The target is a polyketide cyclase from an unclassified member of Candidatus Rokubacteria, and the sequence used may be just one domain of the protein.

Target sequence: MRWFTLDRVDLDYGRTGPHRVCHAAVLDVPPARVFEVLTGDGWLEWFPDMRQIEWSPPRGVGGTRHVRLGHSEARERFLAWEPATRFAFSVERSTVRALKAILVDFRLTPIADGRRARVDLCWHYELRGAWRPLHFLVRRRFRVIVEAALAGLEKFVNARSVDRDMAG

Starting binder, a 76-residue minibinder: EEEEEEEEEEEEETAEDLEGDLEFLLQLKEFLEEEEEEIREKSHHGGHDGDFELEWIEKVKMFLEMMMKKVKRALQ

Backbone model:
């Protein structure tokens, strides 16, 4: 299995990049709880087709994560690690040659006096030149993934909220 | 001098690269087949006509097959 190096991007890529897919959901937990879930191993349960996850220090900006998504693998570098506010990373290496750059950006906003959270998830990306004719199909697939990810996250945090109420 | 480096990048494709590209194209085709199945199920249960989306998917699958043929040709 061959690995490819993607362009190194920063948080500005979310503004300057050519393509994005965004979706939002409202979760019945505070933003701090959502952030705890996003920075834990629950991805194996709530994120579509996550098969393996391995975190490498530091637990913060500059740290990395190795993931296996179905048949593909990626190494991600954390660019934002802001409790209750933002979790974002770029993909620095992957087994998918078609991807030139990708930034995944979770933004958390308190609502209902902080008892609930609005989660905005955007995937910003670029395809290598030969793959650009397939852009709208890749965008459609990413949209399905992003929507399924937020649905899975909602289900996962609701289960944790019920467990917390029962414990306390 | 920077222009010369671009020409070298065209020579870096390997059979392994092209086989990976073919696998990715197959995954996109599989994704479309799953979408097609869901549309047919909704049309059956909901009474809505999904013909426009099914026609779009068919055209995209034809385009994917053209891309796959190009990759297979390059593998030779």
């Amino acid at each position: 299995m061959r690995w490819f190096t993607l362009d190194r991007v920063d948080l500005d890529y979310g503004r300057t990049g050519p393509h994005r897919v965004c979706h939002a959901a409202v979760l019945d937990v505070p933003p701090a709880r959502v952030f705890e879930v996003l920075t834990g191993d629950g991805w194996l349960e709530w994120f579509p087709d996550m098969r393996q996850i391995e975190w490498s220090p530091p637990r913060g900006v500059g740290g990395t994560r190795h993931v296996r998504l179905g048949h593909s693998e990626a190494r991600e570098r954390f660019l934002a690690w802001e409790p209750a506010t933002r979790f974002a990373f770029s993909v620095e290496r992957s087994t998918v040659r078609a991807l030139k750059a990708i930034l995944v950006d979770f933004r958390l906003t308190p609502i209902a006096d902080g008892r609930r959270a609005r989660v905005d998830l955007c995937w910003h990306y670029e395809l290598r030149g030969a793959w650009r004719p397939l852009h709208f199909l890749v965008r459609r697939r990413f949209r399905v993934i992003v929507e399924a990810a937020l649905a899975g996250l909602e289900k996962f945090v609701n289960a944790r909220s019920v467990d917390r109420d029962m414990a306390g | 001098e920077e222009e010369e480096e671009e020409e070298e990048e065209e020579e870096e494709e390997t059979a392994e690269d092209l086989e990976g590209d073919l696998e990715f194209l197959l995954q996109l085709k599989e994704f479309l087949e799953e979408e097609e199945e869901e549309i047919r199920e909704k049309s059956h249960h909901g009474g809505h006509d999904g013909d426009f989306e099914l026609e779009w998917i068919e055209k995209v699958k034809m385009f994917l097959e053209m891309m796959m043929k190009k990759v297979k040709r390059a593998l030779q």

The site includes a largely helical stretch of the target, with hydrophobic W131, P133, L134, F136, L137 and V138 followed by basic R140 and R141. Nearby loops supply M1, R2, F4, H71 and T95 through A98. The binder meets this surface with two helices.

Every structure here is a computer model, and every effect on binding is a prediction from those models, not a measurement. Each candidate is built from, and compared with, the best design so far, called the baseline. Substitutions always refer to the binder.

## Candidate 1: positions 12, 21 and 56

Changing E to D at position 12, D to W at position 21 and W to D at position 56 gives a far poorer predicted binder. It has no reliable modelled placement. In the baseline, the binder's D21 forms a salt bridge with target R97, W56 lies against target F136 and R140, and E12 only grazes target R2. Losing the charge pair or the aromatic surface could each be costly.

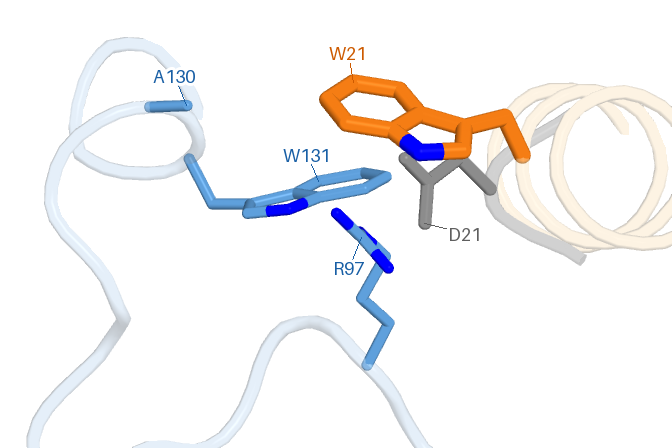
D to W at position 21 near target R97, A130 and W131, with the old side chain gray, the new one orange and target residues blue. The close-ups each come from a single predicted structure, whose polar contacts are dashed; only those that persist from model to model count as bonds in the text.

## Candidate 2: position 16

With E to M at position 16, predicted binding is reduced. The glutamate on helix 1 hydrogen-bonds to the backbone of target R2, while methionine merely rests against that residue. Nearby, the binder's E13 loses its salt bridge to target R97 and D17 gains one, so the cost may involve local rearrangement as well as the missing hydrogen bond.

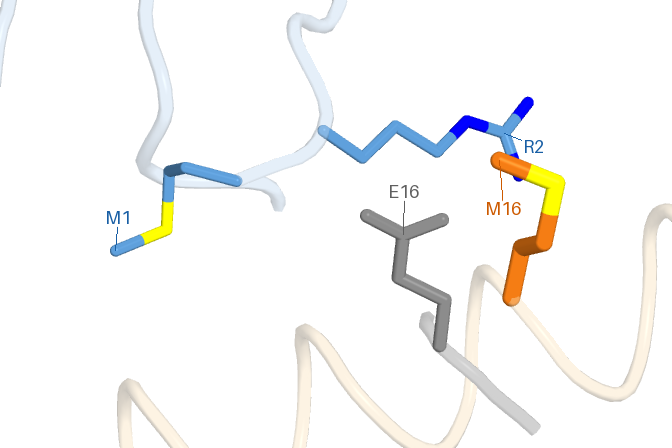
E to M at position 16, beside target M1 and R2.

## Candidate 3: positions 16 and 63

E to A at position 16 and F to Y at position 63 leave predicted binding essentially unchanged. Alanine gives up the contact with target R2. On helix 2, tyrosine stays against target P133 and L134 and adds a hydrogen bond to the backbone of target A130. Gain and loss may cancel, or both may be small. The starting design remains the baseline.

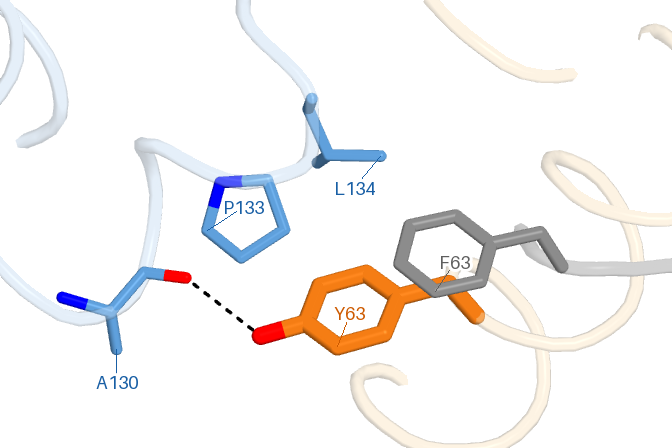
F to Y at position 63, with target A130, P133 and L134.

## Candidate 4: positions 17, 35 and 64

This candidate combines D to E at position 17, E to A at position 35 and L to I at position 64, and it ranks far lower. Its position on the target is uncertain. In the baseline, the binder's D17 and E35 pair with target R2 and R140, respectively, and L64 touches target L134 and L137. Altered reach, lost charge and altered branching are all possible causes.

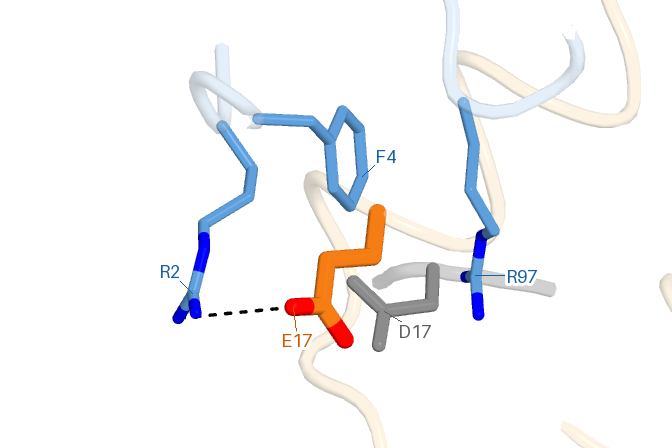
D to E at position 17, near target R2, F4 and R97.

## Candidate 5: positions 35 and 64

Together, E to L at position 35 and L to E at position 64 are predicted to weaken binding. Leucine still touches target R140 but cannot form a salt bridge. Glutamate at 64 loses hold of target L134 and L137, and the binder's W56 slips off target R140. Each new side chain seems mismatched: nonpolar beside a charge, and charged beside a hydrophobic patch.

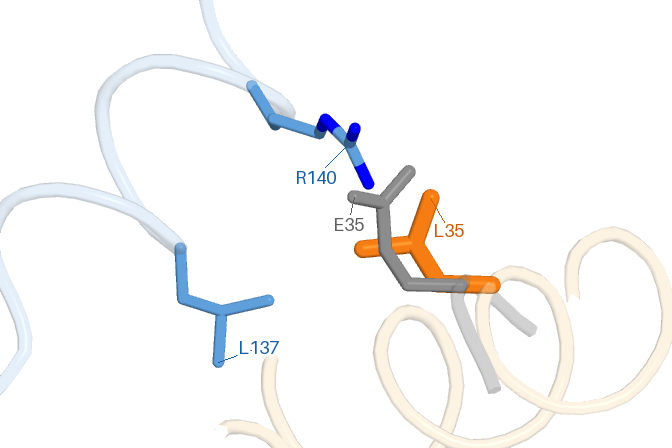
E to L at position 35 near target L137 and R140, with the old binder laid onto the new pose.

## Candidate 6: position 28

Substituting L to V at position 28 sharply reduces predicted binding. The leucine reaches from helix 1 to target L137 and V138, whereas the valine design finds no dependable arrangement on the target. Valine is also hydrophobic, but it is shorter and less favorable in a helix. This single substitution suggests that the position needs the right shape as well as nonpolar chemistry.

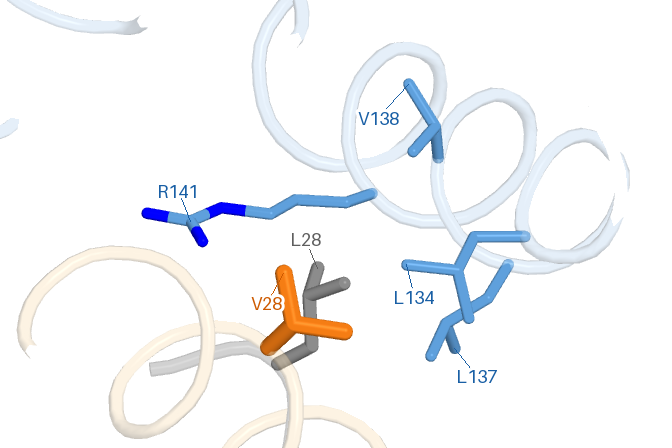
L to V at position 28, among target L134, L137, V138 and R141.

## Candidate 7: position 13

E to A at position 13 yields a better predicted binder. The glutamate forms a salt bridge with target R97, which alanine only brushes, so the contacts do not explain the gain. Possibly alanine favors the helix and eases repulsion in a very acidic stretch, while the binder's D21 can still pair with that arginine. This becomes the baseline.

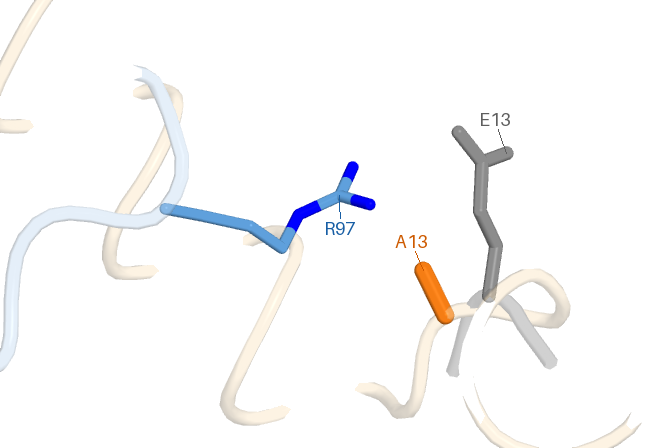
E to A at position 13, next to target R97.

## Candidate 8: positions 21 and 53

With D to A at position 21 and E to D at position 53, the design ranks much lower. No trustworthy complex emerges. In the baseline, these binder residues form salt bridges with target R97 and R140, respectively. Alanine removes one charge and aspartate shortens the reach of the other. As in candidate 1, losing D21 accompanies a large drop, but neither candidate isolates it.

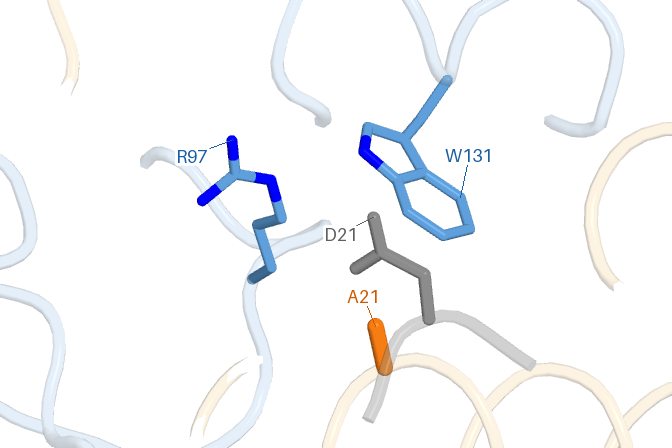
D to A at position 21, with target R97 and W131.

## Candidate 9: position 32

L to W at position 32 is predicted to weaken binding. Tryptophan keeps leucine's contact with target L137, hydrogen-bonds to its backbone and reaches target R140. However, the binder's F31, W56 and L64 lose contact with target L137, F136 and L134, respectively, even as V60 gains L137. The bulky ring probably disturbs its neighbors more than its own contacts repay.

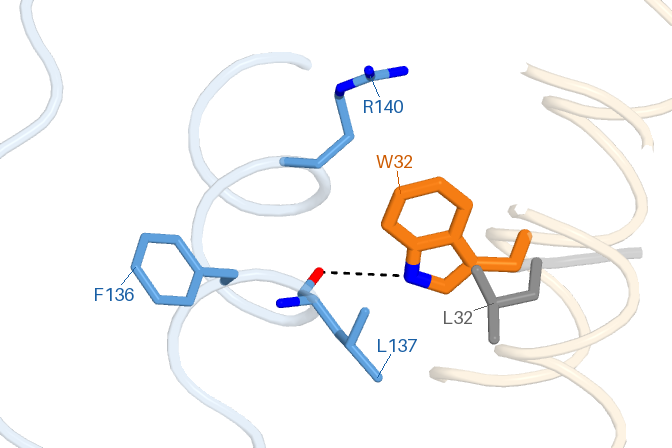
L to W at position 32, beside target F136, L137 and R140.

## Candidate 10: positions 17 and 27

Predicted binding is reduced by D to N at position 17 together with Q to E at position 27. Asparagine stays against target R2, F4 and R97 without the salt bridge to R2. Glutamate turns a hydrogen bond with target R141 into a salt bridge and touches target H71, while the binder's W56 leaves target F136. These mixed changes point to no single cause.

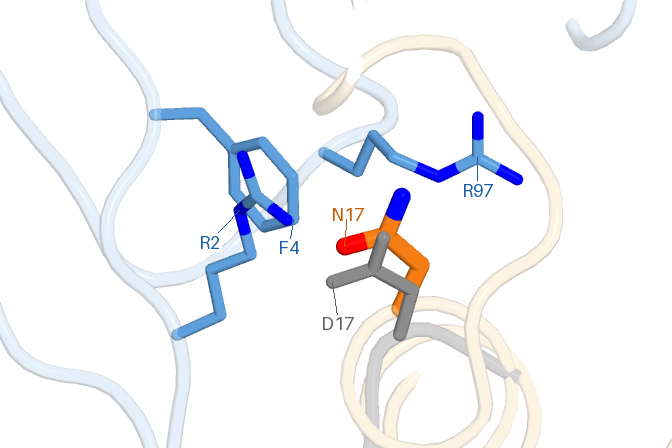
D to N at position 17, with target R2, F4 and R97.

## Candidate 11: positions 5, 6 and 63

The combination of E to H at position 5, E to L at position 6 and F to L at position 63 ranks higher. Positions 5 and 6 make no lasting contact before or after. Leucine at 63 meets target P133 and L134 as phenylalanine does, and the binder's V60 regains target L137. A smaller side chain may let helix 2 settle, or reduced negative charge may help. All three substitutions enter the baseline.

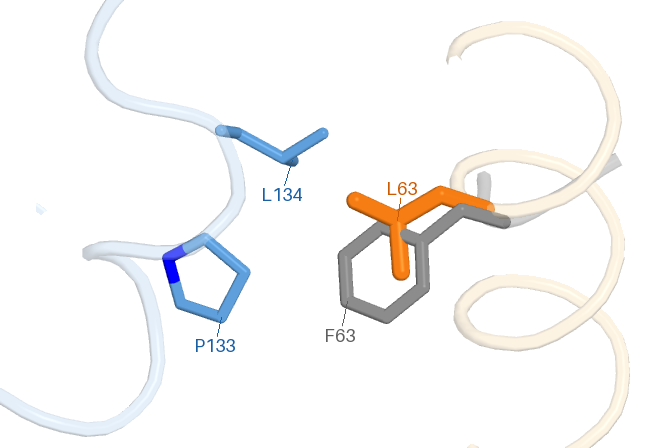
F to L at position 63, against target P133 and L134.

## Candidate 12: positions 17 and 20

D to T at position 17 and G to Q at position 20 improve predicted binding. Threonine replaces the salt bridge to target R2 with a hydrogen bond and stays against target F4 and R97. Where glycine makes no lasting contact, glutamine lies along target M1 and R2 and hydrogen-bonds to the backbones of target R2 and T95. The binder's A13 also gains a backbone hydrogen bond with R2.

This network plausibly anchors helix 1, and replacing glycine may stabilize the helix too. The pair shares the credit and is carried forward.

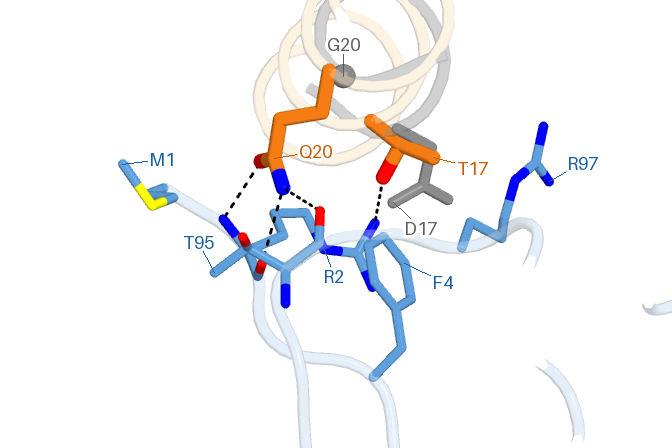
D to T at position 17 and G to Q at position 20, among target M1, R2, F4, T95 and R97.

## Candidate 13: positions 14 and 24

A poorer predicted binder results from T to E at position 14 and F to A at position 24. Either residue at 14 only skims target R2. Phenylalanine at 24 spans target V96, A98 and W131, but alanine reaches just W131. The binder's Q27 and M67 also lose target R141 and W131, respectively. The space left by the ring is the likelier cause.

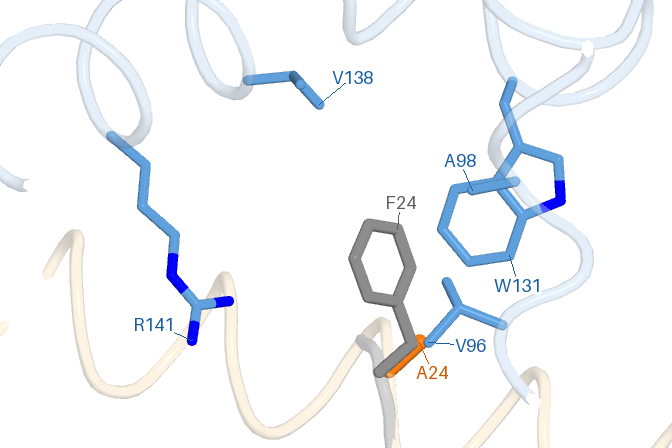
F to A at position 24, with target V96, A98, W131, V138 and R141.

## Candidate 14: positions 13, 20 and 24

A to K at position 13, Q to V at position 20 and F to W at position 24 are predicted to weaken binding greatly. Lysine loses alanine's hold on target R2, valine cannot make glutamine's side-chain hydrogen bonds, and the binder's E16 loses its bonds to the backbone of target M1 and R2. Tryptophan keeps phenylalanine's partners and adds target V138, so the damage seems centered on the polar network.

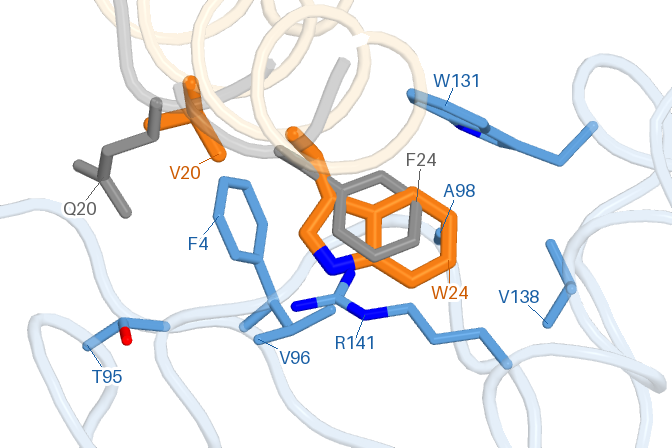
F to W at position 24 and Q to V at position 20, near target F4, T95, V96, A98 and W131.

## Candidate 15: position 67

After M to Y at position 67, the design ranks about level with the baseline. Tyrosine retains methionine's contacts with target W131 and L134, adds target P133 and hydrogen-bonds to the backbone of target A130. The binder's A13 loses its hydrogen bond to target R2, and L64 leaves target L137, perhaps offsetting the gains. The baseline keeps methionine.

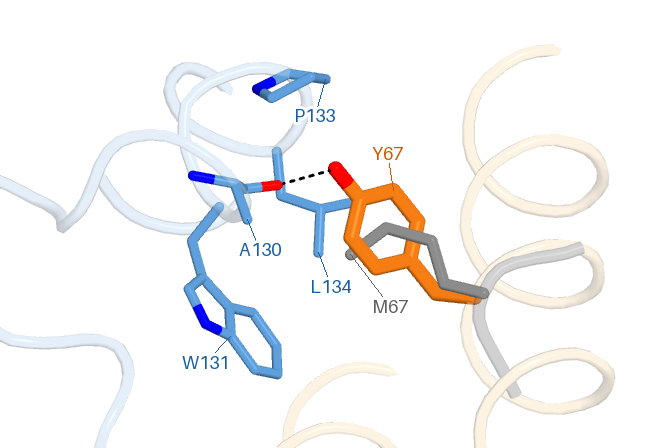
M to Y at position 67, beside target A130, W131, P133 and L134.

## Candidate 16: position 3

E to D at position 3 makes no appreciable difference to predicted binding. Neither side chain engages the target from this early part of helix 1, and the charge is conserved, which fits the result. The baseline stands.

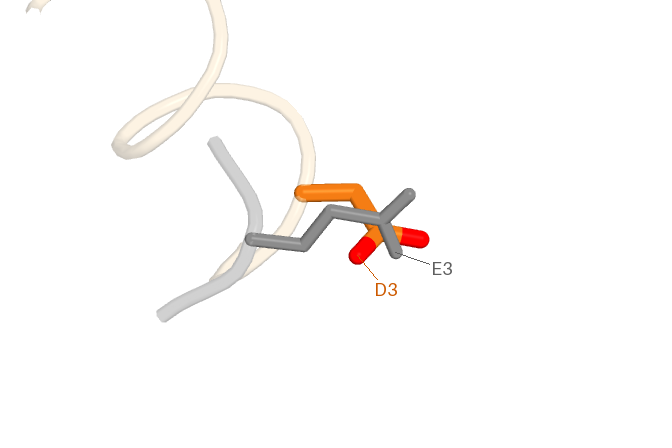
E to D at position 3, with no target residue close enough to draw.

## Candidate 17: position 31

With F to P at position 31, the design is a much poorer predicted binder. Phenylalanine covers target L137, R140, R141 and V144, and proline keeps only R141. Proline also lacks the backbone NH that a helix needs. Distortion of helix 1 could explain why the binder's distant A13 and E16 lose their hydrogen bonds to target R2.

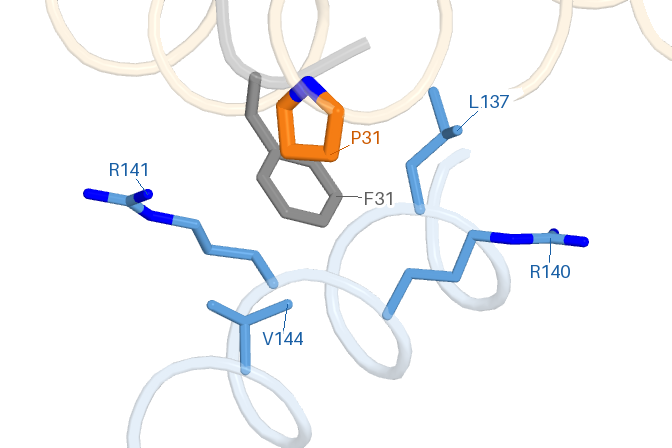
F to P at position 31, with target L137, R140, R141 and V144.

## Candidate 18: positions 20 and 56

Q to W at position 20 and W to Q at position 56 rank far below the baseline. Tryptophan at 20 touches target M1 and R2 but lacks glutamine's hydrogen bonds to the target backbone. Glutamine at 56 gives up target F136, L137 and R140. The binder's E16 gains a salt bridge with target R2, but A13 loses that residue. Both ends of the interface suffer, so either substitution could be responsible.

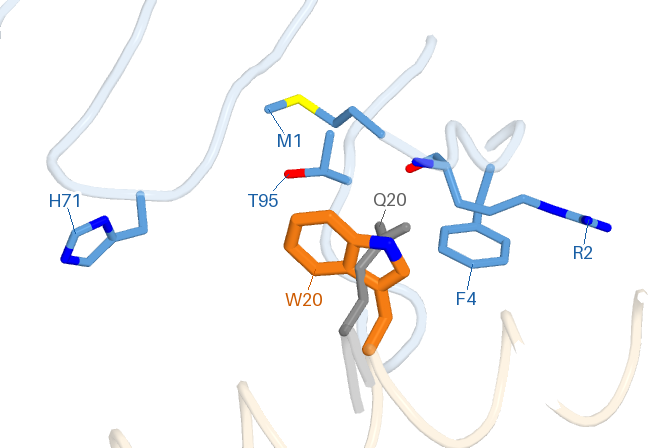
Q to W at position 20, near target M1, R2, F4, H71 and T95.

## The resulting design

The best design overall is candidate 12. It carries H5, L6, A13, T17, Q20 and L63, has a confidently modelled interface, and is a far better predicted binder than the start.

Final sequence: EEEEHLEEEEEEATAETLEQDLEFLLQLKEFLEEEEEEIREKSHHGGHDGDFELEWIEKVKMLLEMMMKKVKRALQ

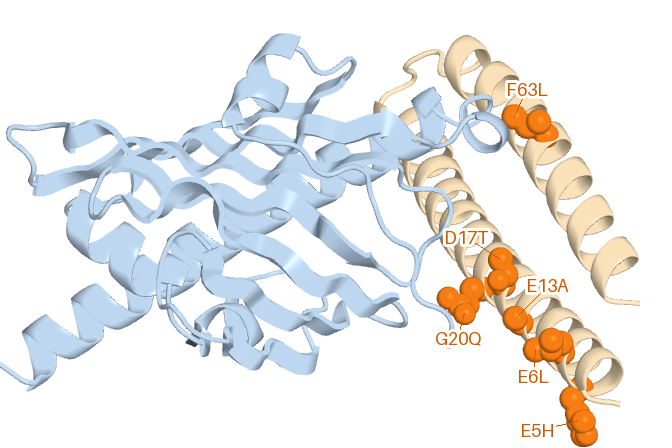
The whole final complex, with the target pale blue, the binder pale orange and side chains that differ from the start as orange spheres.

## What this target wants

The predictions favor a closely fitted hydrophobic center. On helix 1, that means an aromatic ring at binder position 24 for target V96, A98 and W131, leucines at 28 and 32 against target L137, and phenylalanine at 31 reaching toward target V144. Helix 2 covers target P133 through L137 with W56 and nonpolar side chains at 60, 63 and 64, while 67 accepts methionine or tyrosine.

Around this center, the models favor polar partners. The binder's A13, E16, T17 and Q20 engage the target's N-terminal residues, largely through hydrogen bonds. Its D21 and E35 pair with target R97 and R140, and Q27 bonds to target R141. Support for several of these choices comes only from combined substitutions.

The predictions argue against shortening L28, enlarging L32, putting proline at 31, making 56 or 64 polar, or replacing Q20 with a hydrophobic residue. They also caution against valuing a contact in isolation: a design can lose a salt bridge and rank higher, or gain a hydrogen bond and rank lower.